Tuning a minibinder against nucleoside diphosphate kinase

The target is nucleoside diphosphate kinase from Picosynechococcus sp.: MERTFVMVKPDGVQRGLVGDVIRRFEAKGFKLVGLKLVSVSRELAEQHYGVHRERPFFGSLVEFIISVPVVAMVWEGKGAIAAARKIIGATNPLEAEPGTIRGDFGVDIGRNLIHGSDGPDTAASEIALWFSESELANWEPATKAWLYE

The starting binder has 93 residues: GLPVTITVDKSKLSEKQKKELELEMHNLLKKNGIDAAQVYSDDSVEEMYKDKKGNPVLTIYLSASLDEKNVEKFVKDAEKYLKEKGYKYTIKR

Predicted structure:
């Protein structure tokens, strides 16, 4: 089973989309392993965006993510990293397919609602950055035999 | 207003030119009252930096929700810079 990091960004939280996001990942059959509402510190934001530290837009990204609490999540399931990104949709919401989060709710690339880890290494590092081990739940859903053979 | 997209071809630019281009576009956005977070995504740098054919680009999308006067000032300044540099670009209105 694969784990991925998903975050509803300040715009998604302000627009009241948290419930719809959770519903879509649960409907896919992914197990919720971590969930918290986070007032992001500047230090956490700078670590999360660390790969962009040298880019001119770095400061703007940091200021945006600390402006409103975000919802950080960890989801688990078969192929969860790639599947989460399909559920989220293309980065530019106007190019995202109907039925994806961005395609259904987004219009601007700078207000594209949600983040999902883009690969196994980034998923592992983002989960470890945002969650302690004690914040991750160890449980077995009763639906497992109905999702996997 | 009307949405505006500026796409700058980076296929013939050096790494130094790419960095200068990105910095100048950022400075022009800021100069004209446009928050860079409104026009950039934090998800995937590659999707902002490749066209549909996979060619390296810088794409700046200026949605209709932005202040029209600020967008027009930015577009004018950006086009002046791009012409002075001789960079290949398109502006879609």
């Amino acid at each position: 089973m694969e784990r991925t990091f998903v975050m509803v960004k300040p715009d998604g939280v302000q627009r009241g989309l948290v419930g719809d996001v959770i519903r879509r990942f649960e409907a896919k059959g992914f197990k919720l392993v971590g969930l918290k509402l986070v007032s992001v510190s500047r230090e956490l934001a700078e670590q999360h965006y660390g790969v962009h530290r040298e880019r001119p837009f770095f400061g703007s990204l940091v200021e945006f993510i600390i402006s409103v609490p975000v919802v950080a999540m960890v989801w688990e399931g078969k192929g969860a990293i790639a599947a989460a990104r399909k559920i989220i949709g293309a980065t530019n919401p106007l190019e995202a397919e109907p039925g994806t989060i961005r395609g259904d709710f987004g219009v601007d690339i700078g207000r594209n609602l949600i983040h999902g880890s883009d690969g196994p290494d980034t998923a592992a590092s983002e989960i470890a950055l945002w969650f302690s081990e004690s914040e991750l739940a160890n449980w077995e859903p009763a639906t497992k035999a109905w999702l996997y053979e | 207003g009307l949405p505006v997209t500026i796409t700058v071809d980076k296929s013939k630019l050096s790494e130094k030119q790419k960095k200068e281009l990105e910095l100048e576009m950022h400075n022009l956005l800021k100069k004209n009252g446009i928050d860079a977070a409104q026009v950039y995504s934090d998800d995937s740098v590659e999707e902002m930096y490749k066209d549909k054919k996979g060619n390296p680009v810088l794409t700046i999308y200026l949605s209709a929700s932005l202040d029209e006067k600020n967008v027009e000032k930015f577009v004018k300044d950006a086009e002046k810079y791009l012409k002075e540099k001789g960079y290949k670009y398109t502006i879609k209105r």

The site on the target includes a hydrophobic patch (Pro56, Phe57, Leu61, Phe64), a polar region rich in basic side chains (Lys9, Thr91, Arg102, Asn112, His115), and a loop carrying Asp108, Ile109 and Arg111. All structures and binding outcomes here come from computation, not experiment.

1. Q: The starting binder has no reliable modelled pose, so its contacts are unknown. What does H26F, in its first helix, do? A: Predicted binding is slightly stronger, and this mutant becomes the current lead. The new ring rests on target Pro56 and Phe57, a nonpolar surface that probably suits phenylalanine better than histidine.

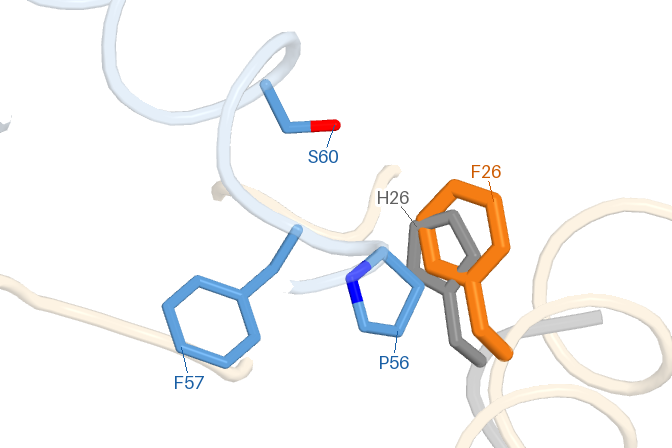
H26F, with the old side chain in gray, the new one in orange, and target Pro56, Phe57 and Ser60 in blue. Each close-up shows one of several predicted models, with close polar atoms joined by dashes; only those that persist from model to model count as bonds in the text.

2. Q: Binder Ala37 touches target Ser60 and makes a backbone hydrogen bond to target Arg111. What happens with A37H? A: Predicted binding is about the same, so the lead stays. Histidine also hydrogen-bonds to that arginine, and gains and losses elsewhere may cancel.

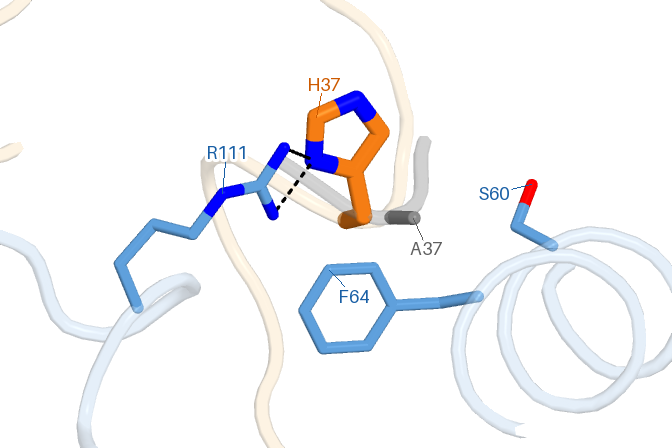
A37H beside target Ser60, Phe64 and Arg111.

3. Q: Binder Asp43 salt-bridges to target Arg102 and hydrogen-bonds to target His115, Val45 sits against target His52 and Phe57, and Tyr61 meets target Ile109. How does D43G/V45A/Y61T fare? A: The modelled interface deteriorates, leaving no dependable pose. Shrinking all three side chains probably costs both charge pairing and packing.

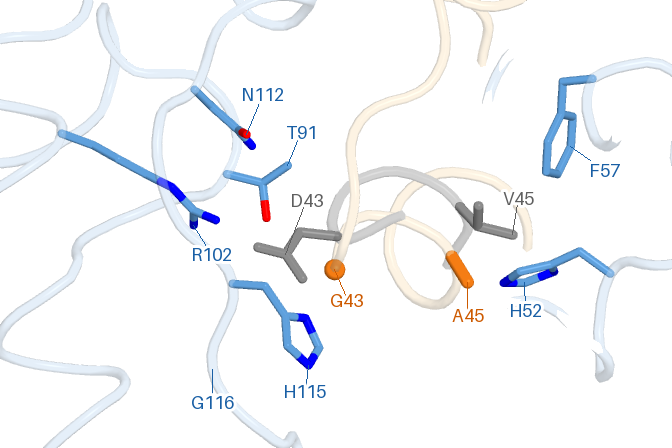
D43G and V45A near target His52, Phe57, Arg102 and His115.

4. Q: Binder Ser44 touches target Ile109, Val45 meets target His52 and Phe57, and Glu46 lies near the like-charged target Asp118. What about S44N/V45F/E46D? A: The prediction hardly moves, and the lead is kept. Asn44 reaches target Thr91 and Ile109, Phe45 keeps valine's partners, and Asp46 makes no lasting contact. Position 45 seems to have room for a larger hydrophobic group.

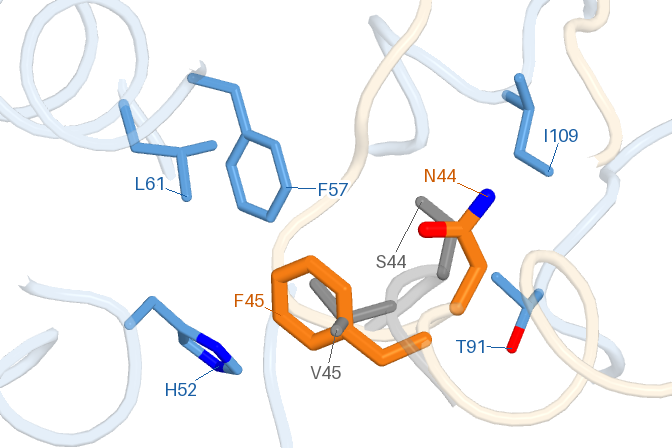
S44N and V45F with target His52, Phe57, Thr91 and Ile109.

5. Q: Binder Phe26 and Tyr40 lie on the hydrophobic patch, while Ser63 hydrogen-bonds to target Asp108. What does F26Y/Y40F/S63G change? A: Predicted binding stays level, and the mutant is set aside. Both rings keep their partners. New backbone hydrogen bonds from binder Ala64 and Ser65 to target Asp108 may make up for the lost hydroxyl at 63.

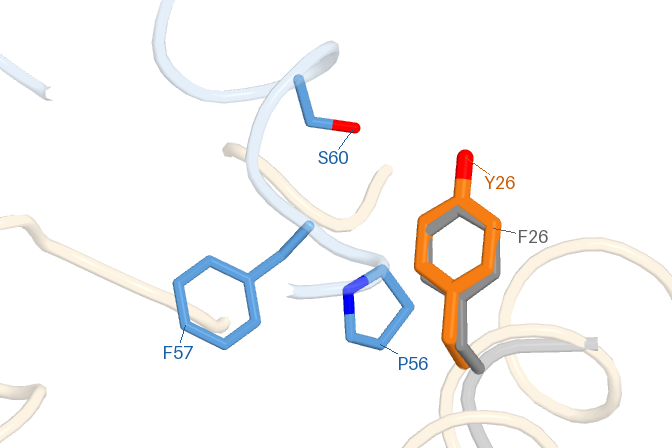
F26Y beside target Pro56, Phe57 and Ser60.

6. Q: Binder Tyr40 leans on target Phe57. What does Y40F do alone? A: The modelled interface is about as good as before, and the lead stands. The ring still meets target Phe57, suggesting that the hydroxyl adds little.

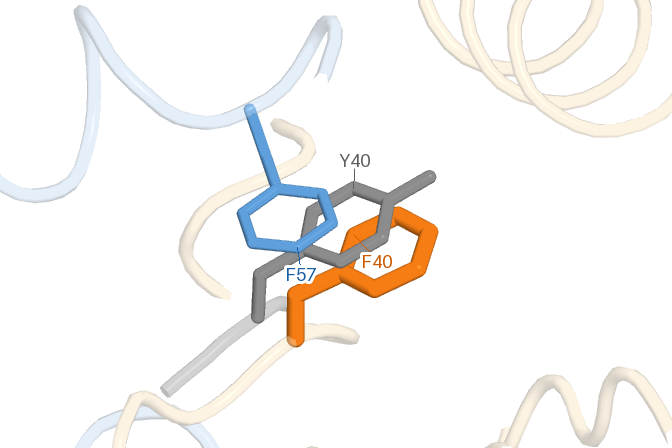
Y40F beside target Phe57.

7. Q: Binder Gln38 grazes target Gly110 and Arg111, Asp43 engages target Arg102 and His115, and Glu47 hydrogen-bonds to target Thr91. What follows from Q38E/D43G/E47G? A: Predicted binding is roughly unchanged, so the lead remains. Glu38 finds no steady partner, and the glycines only brush the target. The binder shifts, however, and new contacts with target Arg55, Pro56 and Ser60 may compensate.

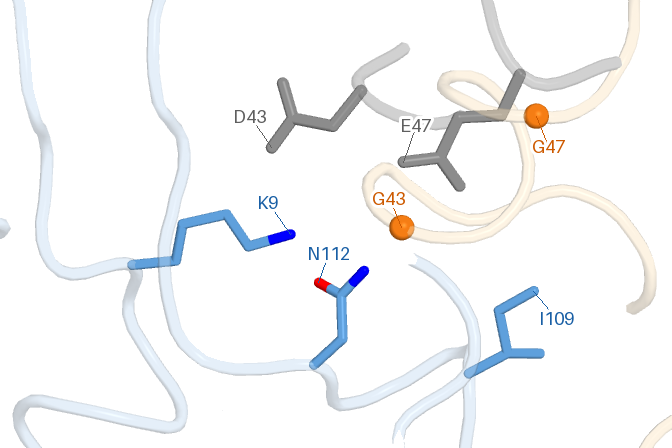
D43G and E47G near target Lys9, Ile109 and Asn112, with the old binder overlaid on the new pose.

8. Q: Binder Val39 and Ser44 border target Ile109, and Asp43 pairs with target Arg102. How does V39M/D43W/S44I fare? A: It is predicted to destabilize the complex, and no clear pose emerges. A bulky, uncharged tryptophan plausibly fits the basic region poorly, though the other mutations could contribute.

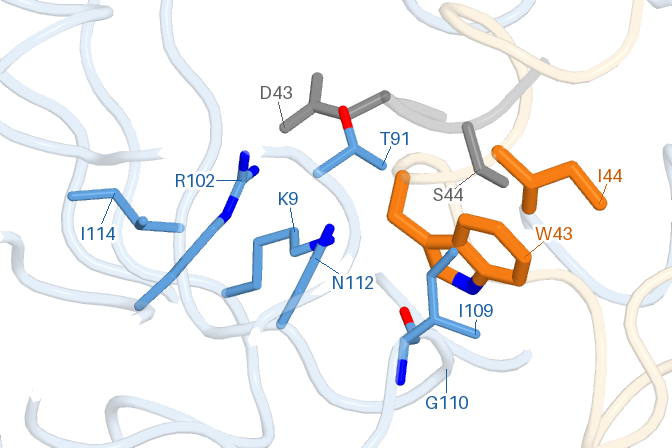
D43W and S44I near target Lys9, Thr91, Arg102 and Ile109.

9. Q: Binder Glu22 and Asp42 form salt bridges with target Arg55 and Lys9 respectively, Ala64 skims target Asp108, and Pro3 has no regular partner. What about P3F/E22Y/D42F/A64Y? A: Predicted binding is weaker, and the binder cannot be placed reliably. Trading two paired acids for aromatic rings is a likely cause.

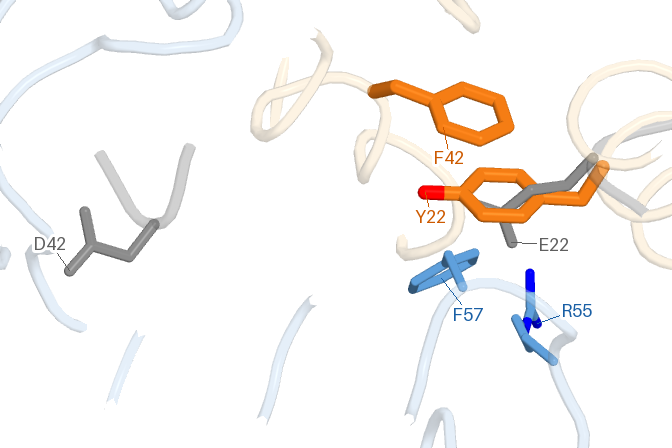
E22Y and D42F with target Arg55 and Phe57, the old binder overlaid on the new pose.

10. Q: Glu47, in the binder's second helix, touches and hydrogen-bonds to target Thr91. What does E47G do alone? A: The modelled interface deteriorates, and the pose becomes uncertain. Mutants 2 and 4 lose the same contact without penalty, so glycine may instead be loosening the helix. Mutant 7 tolerates it, but with other mutations and a shifted pose.

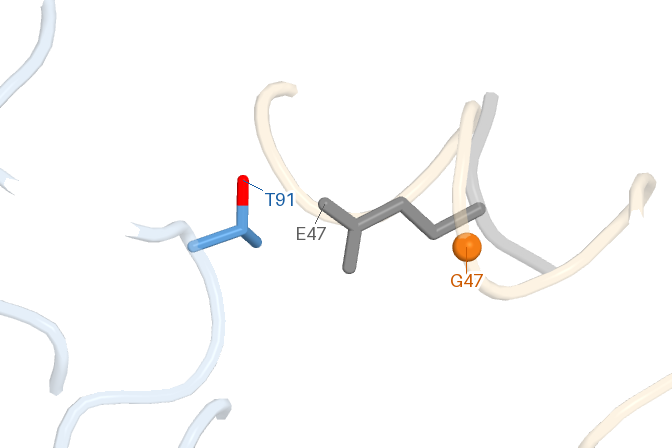
E47G beside target Thr91.

11. Q: Binder Tyr40, Ser41, Asp43 and Ser65 contact target Phe57, Asn112, Arg102 and Asp108 respectively. What happens with Y40F/S41E/D43W/S65H? A: Weaker binding is predicted, with no trustworthy pose. Y40F is harmless alone, so suspicion falls on the rest. Larger residues at 41 and 43 may crowd the binder's loop against the target.

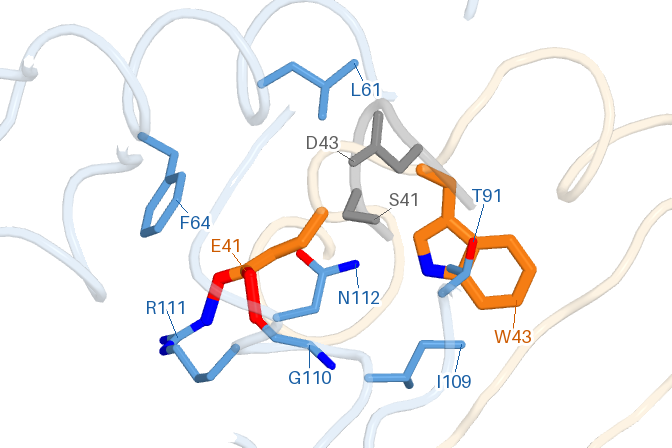
S41E and D43W near target Leu61, Thr91, Ile109 and Asn112.

12. Q: Binder Ala64 lies in a loop, just within reach of target Asp108. Does A64N matter? A: Predicted binding holds steady, and the lead is retained. Asparagine makes no persistent contact, as might be expected at the edge of an interface.

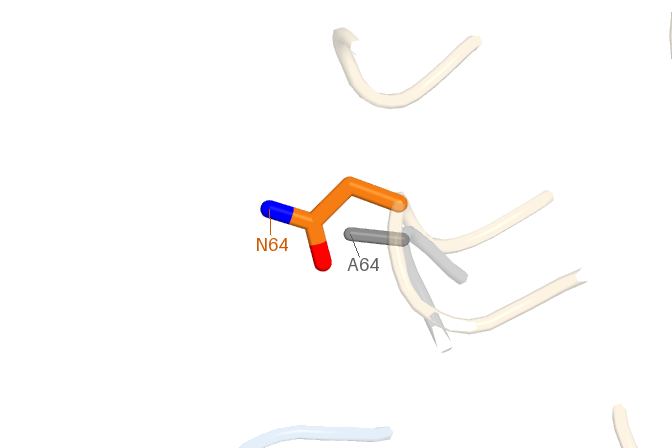
A64N, with no target residue near enough to draw.

13. Q: Binder Leu23 brushes target Pro56, Asp43 pairs with target Arg102, and Val45 rests on target His52 and Phe57. What does L23M/D43S/V45K do? A: The trio is predicted to destabilize the complex and yields no convincing pose. Losing an acid and putting a charge against aromatic rings could both hurt.

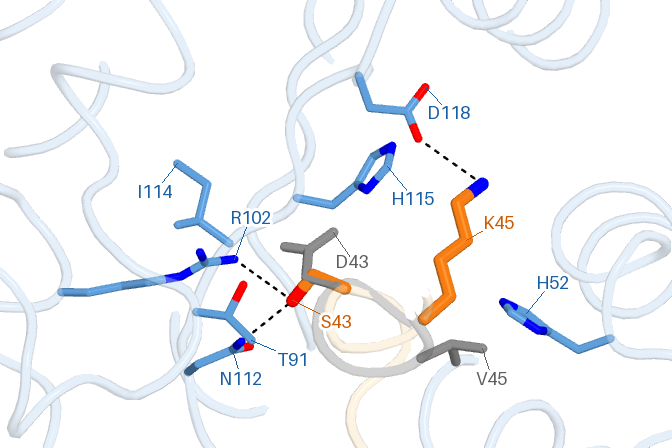
D43S and V45K near target His52, Arg102, His115 and Asp118.

14. Q: Binder Tyr40 meets target Phe57 and Ser44 meets target Ile109, while Ser11 and Phe74 have no steady target partner. How does S11T/Y40F/S44D/F74Y fare? A: The modelled interface improves, and all four mutations enter the current lead. Asp44 salt-bridges to target Arg85 and Arg102 and hydrogen-bonds to target Thr91. Phe40 keeps its partner, and Thr11 and Tyr74 stay off the interface. Extra negative charge in a basic region is a plausible explanation, although S44D is not tested alone.

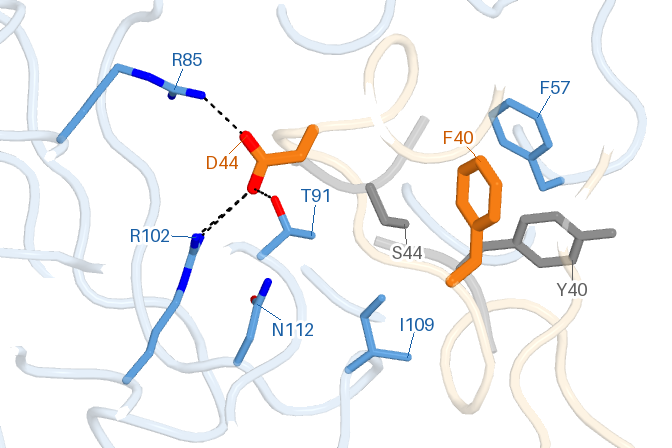
Y40F and S44D with target Phe57, Arg85, Thr91 and Arg102.

15. Q: Binder Ser41 hydrogen-bonds to target Asn112, whereas binder Lys10 and Glu84 make no lasting contact. What about K10M/S41A/E84K? A: Predicted binding is much stronger, making this the current lead. Ala41 nestles against target Ile109, binder Gln38 gains packing with target Arg111, and binder Glu47 does so with target Thr91 and Ile109. A small nonpolar group may seat the loop better, but Met10 and Lys84, still off the interface, could act indirectly.

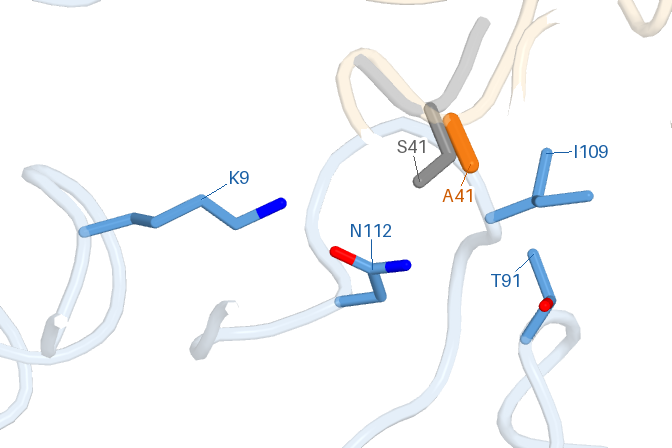
S41A near target Lys9, Thr91, Ile109 and Asn112.

16. Q: Binder Leu66 is a loop residue with no consistent target contact. What does L66M do? A: It is predicted to stabilize the complex and joins the lead. Methionine has no steady partner either. Binder Gln38 gains a hydrogen bond to target Arg111, but the contacts do not reveal how the mutation helps.

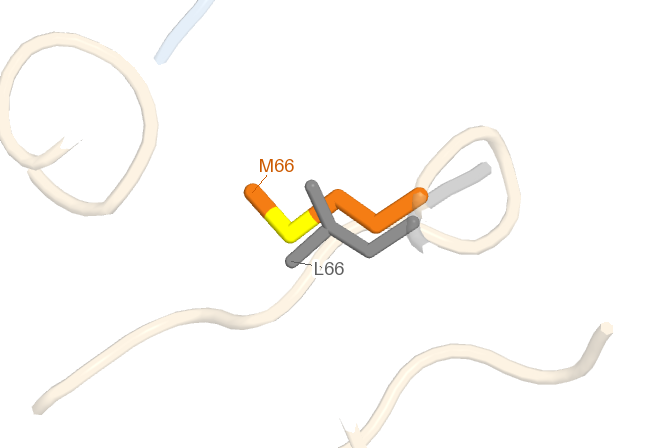
L66M, with no target residue near enough to draw.

The best design is mutant 16, which carries K10M/S11T/H26F/Y40F/S41A/S44D/L66M/F74Y/E84K. Its interface is modelled with confidence, and its predicted binding is far stronger than at the start.

Its sequence is: GLPVTITVDMTKLSEKQKKELELEMFNLLKKNGIDAAQVFADDDVEEMYKDKKGNPVLTIYLSASMDEKNVEKYVKDAEKYLKKKGYKYTIKR

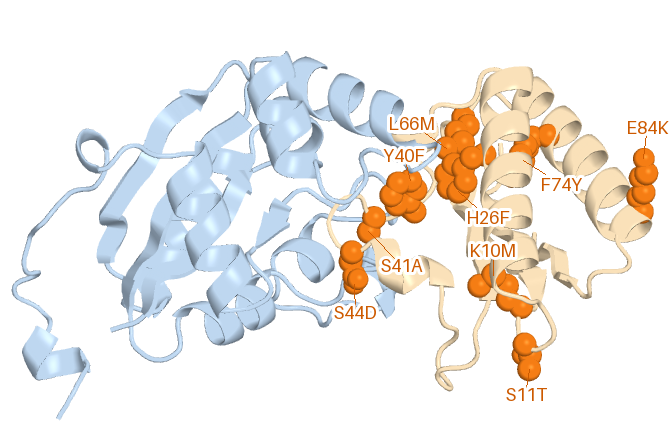
The final complex, with the target in pale blue, the binder in pale orange, and side chains that differ from the start as orange spheres.

So what does this target want? The predictions favor an acidic binder loop facing the basic region. In the final model, Asp42 engages target Lys9 and Tyr49, and Asp43 engages target Lys9, Arg102, Asn112 and His115. Asp44 hydrogen-bonds to target Thr91, though its earlier salt bridges do not persist. Beside these acids, the favored design has a small alanine at 41, which joins binder Glu47 and Tyr61 around target Ile109.

The predictions also favor covering the hydrophobic patch, with aromatic rings at binder positions 26 and 40 and nonpolar side chains at 45 and 48. At the rim, binder Glu22 and Lys52 complement target Arg55 and Glu95, while binder Gln38 and Ser63 hydrogen-bond to target Arg111 and Asp108.

The models argue against glycine at 47 on its own. With less certainty, because these mutations come in groups, they also disfavor removing the acids at 22, 42 and 43, adding bulk at 41 to 43, and putting alanine or lysine at 45.